Designing a minibinder against DarP

DarP, the dual-action ribosomal maturation protein from Betaproteobacteria, presents a largely helical site where charged side chains mix with hydrophobic ones. Any binder must displace water from this surface and make up for the hydrogen bonds lost along the way. Every structure and binding outcome here is computed, not measured.

Target sequence: MHDTNDEFEPPSKSQKKREMKDLQSLGDQLVKLSNEHLRTLDLPERLLDAVREAKRLTSWGAISRQSQYIGKLMREVDPTPIQALLDRLQGKSDEHSAWLHLLERTRERLLADDKALQELLSKHPQADAQYLRTLIRNARKERDEQKPPKNFRTLFQSLKELMPEPELPGKSKADDTEDDDE

Starting 66-residue binder: MSEEAIEEAERYGRRLERRLERLRRAREEAGDGDADADILDLLINQTWDRILDFYRWYKRVRRALQ

Computed backbone of the complex, before any changes:
């Protein structure tokens, strides 16, 4: 006979607290989603309304009470699609930050090291070398003369166009095609 | 925990509330198409998290003093 503790043991008080903390955390993350992303989840109206109310609150006591209420409502839903969306968006956010840092580091290198432009052009043969040289030269001059950093900012925007943000793994082209259908 | 530390903590909580109010007002004024909308949403979400973390910590401290 198999030990009933392995198969039919009810959750301990500690296990119930951990499960509630996980649902509480998931509910808190719902409040941080855009309304557009919230609409993609098939949330019960009561939960959706509670999340929308939380987005309007500013008092820390009210925010905490609403967060707890959302956590209780989370017991009534399947958390799997919610967790899947949040995981996808976290990976997208991490990649976005890494991409912005890459652009920043690339701009810093271009201003500091003449070899950096040649390296960039070898990786991106479509780049307008003359335009980039002019932006780099003018950005250095702005810095040296303590002028407004107009060309410094323009250089960043040019790098964004040259080195576009990579797509997240697992995103389908059908979703991108719909977004691109102007 | 001293009374002075509790009062400082409460001042911190009120600063977070005022920050959230300012950020949400700025976000509403900017609108969805504004260049600053993404950074404002990020700052709102960070402030929201700090408020929740502060309240959970503060509630534990106040309960322990009873």
């Amino acid at each position: 006979m198999h030990d009933t503790n392995d198969e039919f043991e009810p959750p301990s008080k500690s296990q119930k607290k951990r499960e509630m903390k996980d649902l509480q955390s998931l509910g808190d993350q719902l409040v941080k989603l855009s309304n557009e992303h919230l609409r993609t989840l098939d949330l019960p109206e009561r939960l959706l309304d509670a999340v929308r109310e939380a987005k309007r609150l500013t008092s820390w006591g009210a925010i905490s009470r609403q967060s707890q209420y959302i956590g209780k409502l989370m017991r009534e839903v399947d958390p799997t699609p919610i967790q899947a969306l949040l995981d996808r968006l976290q990976g997208k956010s991490d990649e976005h930050s890494a991409w912005l840092h890459l652009l920043e580091r690339t701009r810093e290198r271009l201003l500091a090291d003449d070899k950096a432009l040649q390296e960039l052009l070898s990786k991106h043969p479509q780049a307008d070398a003359q335009y980039l040289r002019t932006l780099i030269r003018n950005a250095r001059k702005e810095r040296d003369e303590q002028k407004p950093p107009k060309n410094f900012r323009t250089l960043f925007q040019s790098l964004k166009e040259l080195m576009p943000e990579p797509e997240l793994p697992g995103k389908s082209k059908a979703d991108d095609t719909e977004d691109d259908d102007e | 925990m001293s009374e002075e530390a509790i009062e400082e903590a409460e001042r911190y909580g009120r600063r977070l509330e005022r920050r959230l109010e300012r950020l949400r007002r700025a976000r509403e004024e900017a609108g969805d198409g504004d260049a600053d909308a993404d950074i404002l949403d990020l700052l709102i979400n960070q402030t929201w998290d700090r408020i929740l973390d502060f309240y959970r910590w503060y509630k534990r401290v106040r309960r322990a003093l009873q």

Each trial mutates the template, meaning the best binder so far, and is judged against it.

1. Gain, loss or no change from D49S? Essentially no change is predicted, so the template stays. On binder helix 2, D49 forms a salt bridge with target K32, which serine hardly reaches. The ion pair may be worth little because water competes for both charges.

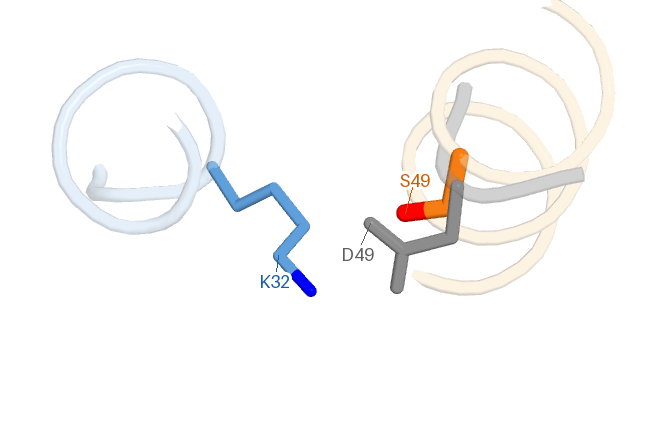
D49S beside target K32, with the old side chain gray, the new one orange and the target blue. Here and below, any dashes link polar atoms that lie close in one sampled model; the text goes by what most predictions agree on, which may be fewer bonds.

2. Does binding survive I51V intact? Yes, intact by prediction, and the template is unchanged. Valine, one carbon smaller, still rests against target W60 and I63 from helix 2, which suggests that either branched side chain covers this patch adequately.

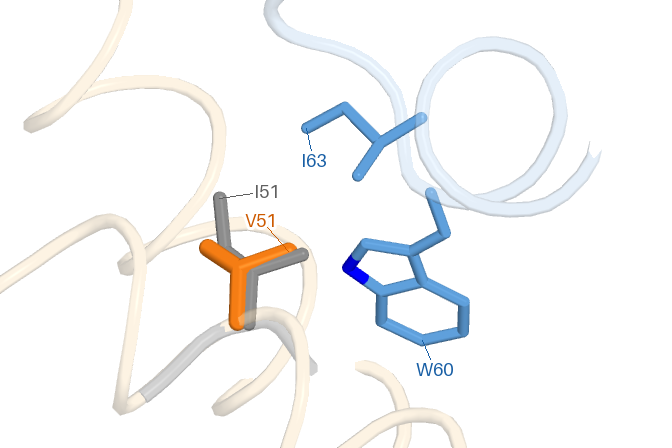
I51V with target W60 and I63, the old binder overlaid on the new pose.

3. Is Y55F bad news for binding? No, good news: predicted binding rises, and F55 enters the template. Both rings lie against target W60, G61 and S64. Tyrosine's hydroxyl makes no hydrogen bond to the target, so removing it may spare the cost of burying a polar group.

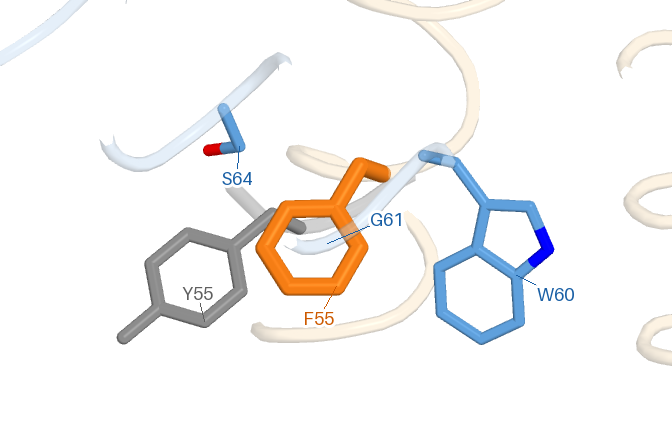
Y55F with target W60, G61 and S64.

4. Is binding enhanced by G13F+I39Y+F55L? No, it is predicted to be greatly diminished, and the template stays. Beforehand, binder G13 on helix 1 grazes target W60, I39 meets target F156, and F55 covers target W60, G61 and S64. The variant cannot be placed reliably, so its contacts are unknown and no single mutation can be blamed.

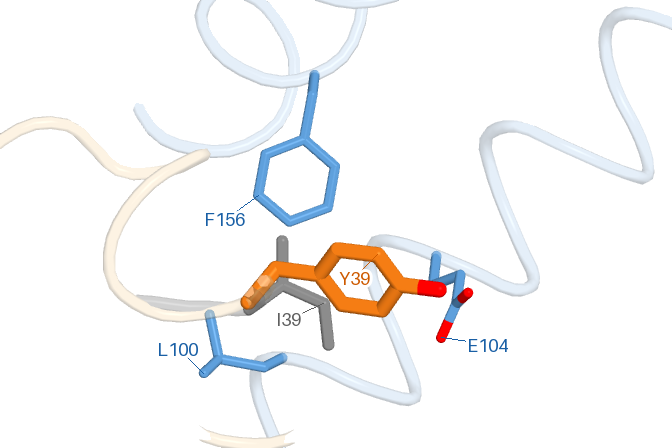
I39Y with target L100, E104 and F156, the variant overlaid on the earlier pose.

5. What is the call on E17S: keep, cut or indifferent? Keep; modelled binding improves. Glutamate on helix 1 hydrogen-bonds to both the side chain and backbone of target W60. Serine retains the backbone bond and adds one to the backbone of target T58, while binder R24 gains one to that of target A54. A short, neutral side chain probably fits this target loop more cheaply than a flexible, charged one.

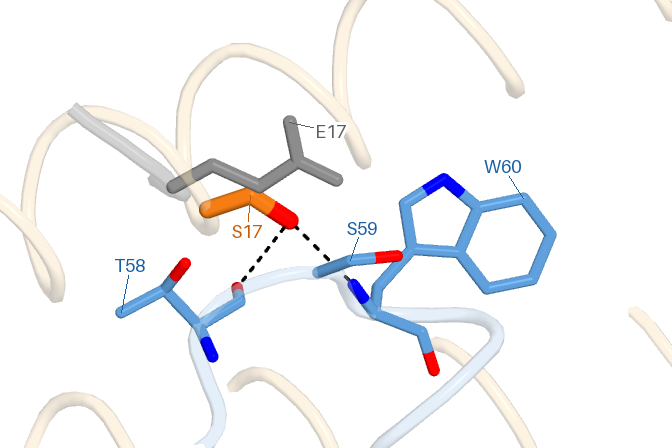
E17S with target T58, S59 and W60.

6. Gain, loss or no change from E21A? A predicted gain, which is carried forward. Alanine preserves glutamate's contact with target T58, and the distant binder D38 regains a salt bridge to target K160 that vanished in the previous trial. Alanine may help by stabilizing helix 1 and removing a charge that has no target partner.

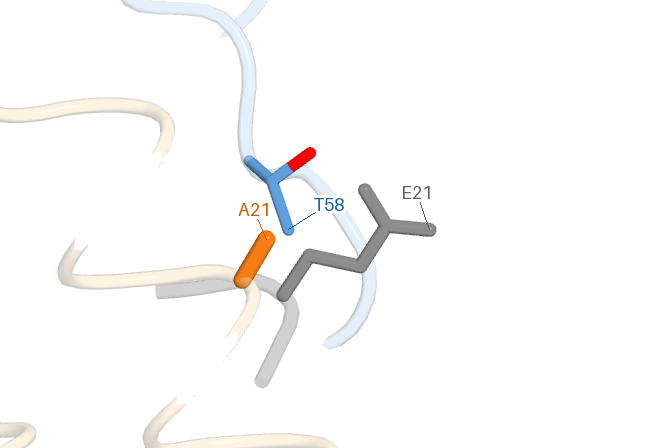
E21A with target T58.

7. Does binding survive R11E+S17E+F55Y intact? No, computed binding weakens sharply, and the template stands. Binder position 11, on helix 1, has no lasting target contact either way. E17 gives up the backbone bond to target T58, and Y55 returns a hydroxyl to the ring beside target W60 and S64. Undoing two earlier gains plausibly explains the loss, although R11E may contribute.

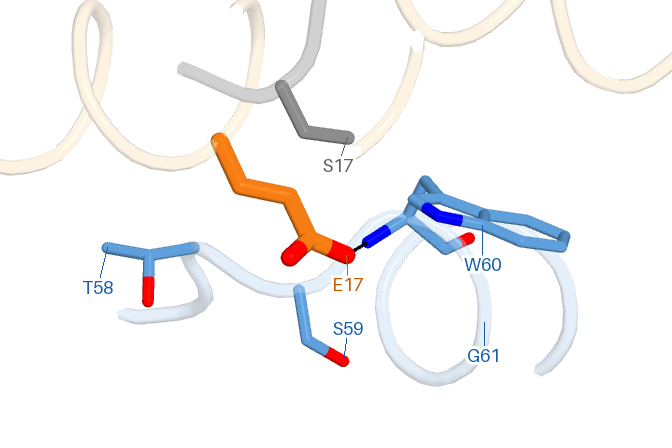
S17E with target T58, S59, W60 and G61.

8. Is D38I+L43W+K59H bad news for binding? Yes, predicted binding suffers badly, so these helix 2 mutations are dropped. D38 touches target L100 and pairs with target K160, whereas isoleucine meets only target H96. Binder positions 43 and 59 lose faint contacts with target H101 and Q68, and binder D36 loses its bridge to target R107. The broken ion pairs are a likely cause, but the mutations' effects cannot be separated.

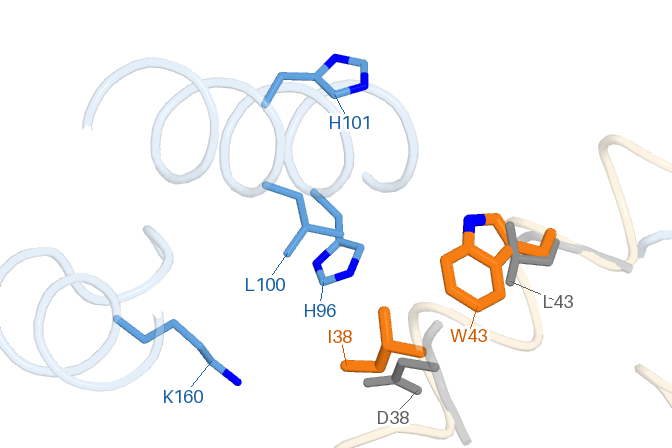
D38I+L43W with target H96, L100, H101 and K160.

9. Is binding enhanced by R14D+W48F+R56K? Yes, enhanced in the prediction, and all three join the template. On helix 1, D14 hydrogen-bonds to target W60, which arginine only brushes. On helix 2, F48 stays against target V31, K32 and I63 but lacks tryptophan's contact with target A54 and its bond to the backbone of target D28. Binder K56 loses arginine's salt bridge to that same aspartate. Which mutation outweighs these losses is unresolved.

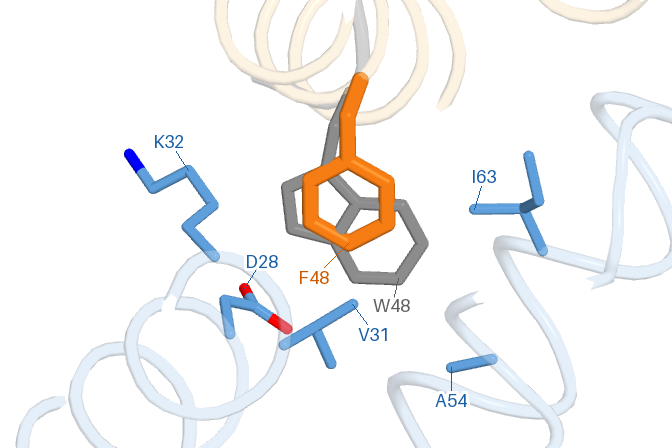
W48F with target D28, V31, K32, A54 and I63.

10. Keep, cut or indifferent on K59E? Indifferent; predicted binding is flat, and the template retains lysine. Near the end of helix 2, K59 only skims target Q68, and glutamate finds no steady partner. The position seems too peripheral for its charge to matter.

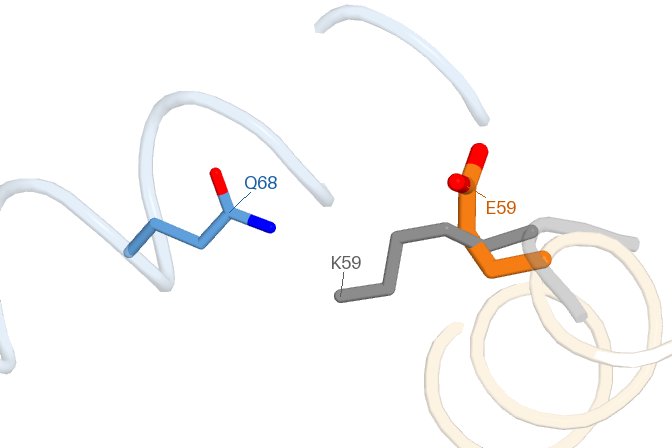
K59E with target Q68.

11. Gain, loss or no change from G13K? A large predicted loss, so glycine stays. G13 sits just within reach of target W60, and the lysine variant has no dependable bound arrangement to inspect. Since trial 4 also enlarges this residue and fares similarly, there may be no room here for a big side chain.

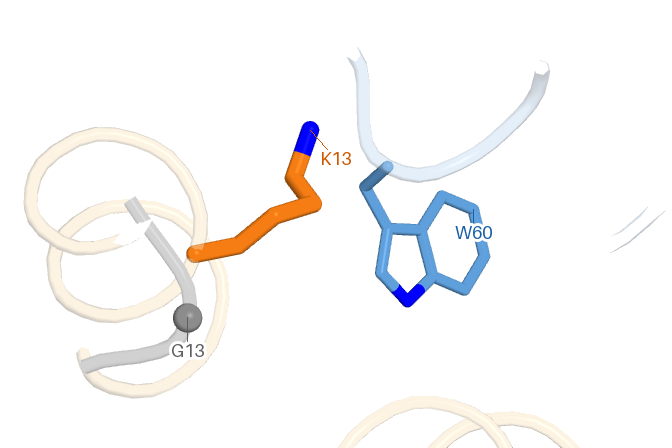
G13K with target W60.

12. Does binding survive F55L intact? Yes, it is expected to hold, and the template keeps F55. Leucine touches target W60 and S64 just as phenylalanine does, so a nonpolar side chain appears sufficient without a ring. This also points suspicion in trial 4 toward the other two mutations, though the template has since changed.

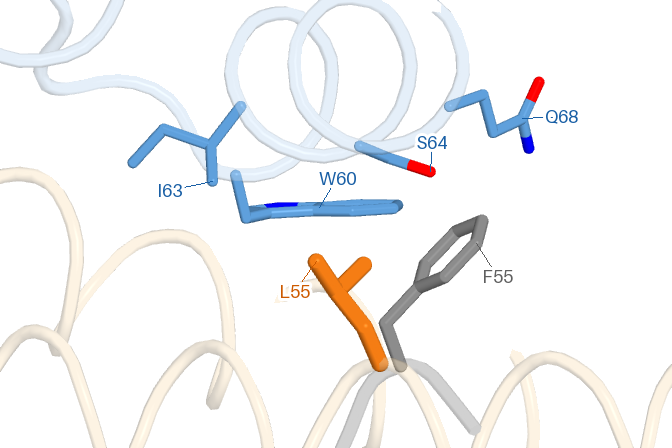
F55L with target W60, I63, S64 and Q68.

13. Is R24F bad news for binding? Yes, modelled binding falls steeply, and arginine remains. From helix 1, R24 hydrogen-bonds to the backbone of target K55 and L57. Phenylalanine still leans on target K55 but cannot donate those bonds. The binder shifts, and its S17 and A21 lose their bond and packing, respectively, at target T58. New hydrogen bonds to target S34 and N35 apparently do not compensate.

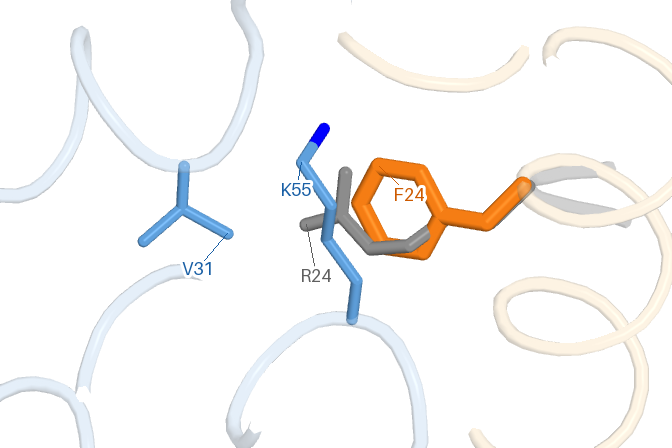
R24F with target V31 and K55, the old binder overlaid on the new pose.

14. Is binding enhanced by L52V? No, it is predicted to be essentially unaltered, and leucine stays. Either side chain reaches target D28 from helix 2. Binder F55 gains contacts with target I63 and S67, and binder K56 pairs with target D28, while binder N45 loses its bond to the backbone of target K32. These adjustments may cancel out.

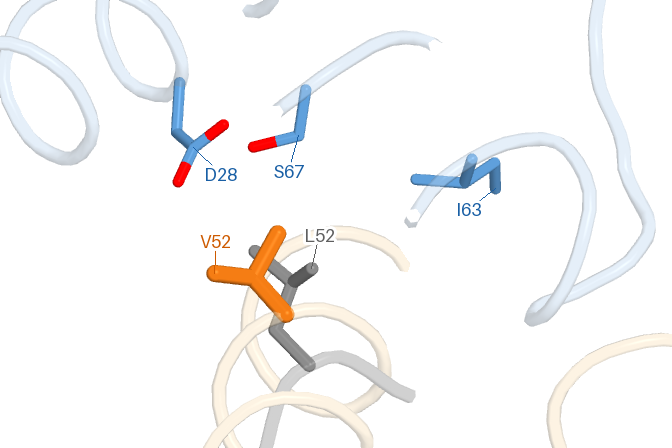
L52V with target D28, I63 and S67.

15. What is the call on D36L: keep, cut or indifferent? Cut; predicted binding worsens. At the start of helix 2, D36 forms a salt bridge with target R107 and lies against target R153. Leucine holds neither, and neighboring binder residues lose contacts with target L100 and Q157. This basic patch seems to favor an acid.

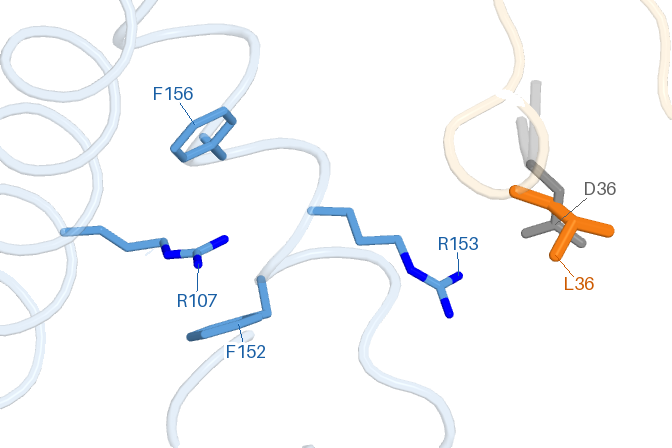
D36L with target R107, F152, R153 and F156.

16. Gain, loss or no change from D38E? No real change is predicted, so aspartate stays. Glutamate preserves the contact with target L100 and the bridge to target K160, adding a hydrogen bond to target H96. Together with trial 8, this suggests that charge matters more than length here.

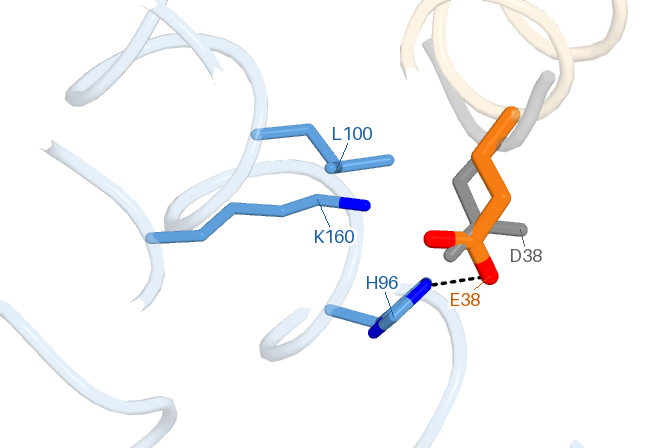
D38E with target H96, L100 and K160.

The best design overall is the template from trial 9, which carries R14D+E17S+E21A+W48F+Y55F+R56K. Its interface is modelled with confidence, and it is predicted to bind far better than the starting binder.

Final sequence: MSEEAIEEAERYGDRLSRRLARLRRAREEAGDGDADADILDLLINQTFDRILDFFKWYKRVRRALQ

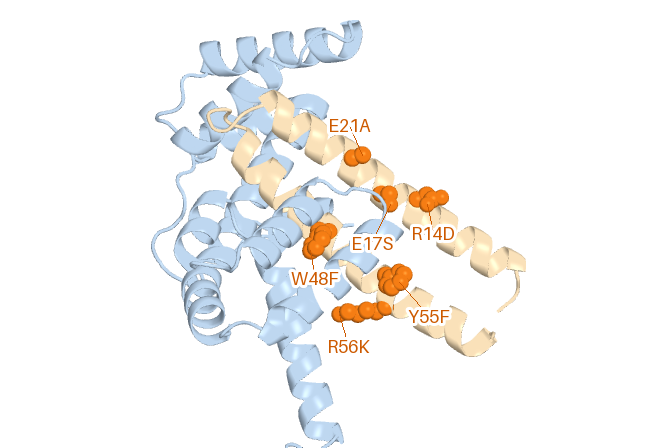
The final complex, with the target pale blue, the binder pale orange and side chains that differ from the start as orange spheres.

What does DarP want from a binder? The predictions favor hydrophobic cover over target V31, W60 and I63, supplied by binder F48, I51, F54, F55 and Y58. Valine serves at position 51 and leucine at 55, where tyrosine does less well. Along the target stretch from K55 to W60, they favor small residues at binder positions 17 and 21, with S17 and R24 hydrogen-bonding to the target backbone. Binder D14 also bonds to target W60, though its separate value is untested, like that of F48.

At the other end of the site, the predictions favor acids at binder positions 36 and 38, facing target R107 and K160, while binder I39 and L42 settle around target L100. Binder positions 49, 52 and 59 tolerate the single mutations tried. The changes to avoid are a bulky residue at binder position 13, the loss of hydrogen-bond donors at 24, and a hydrophobic replacement for the acid at 36 or, less certainly, at 38.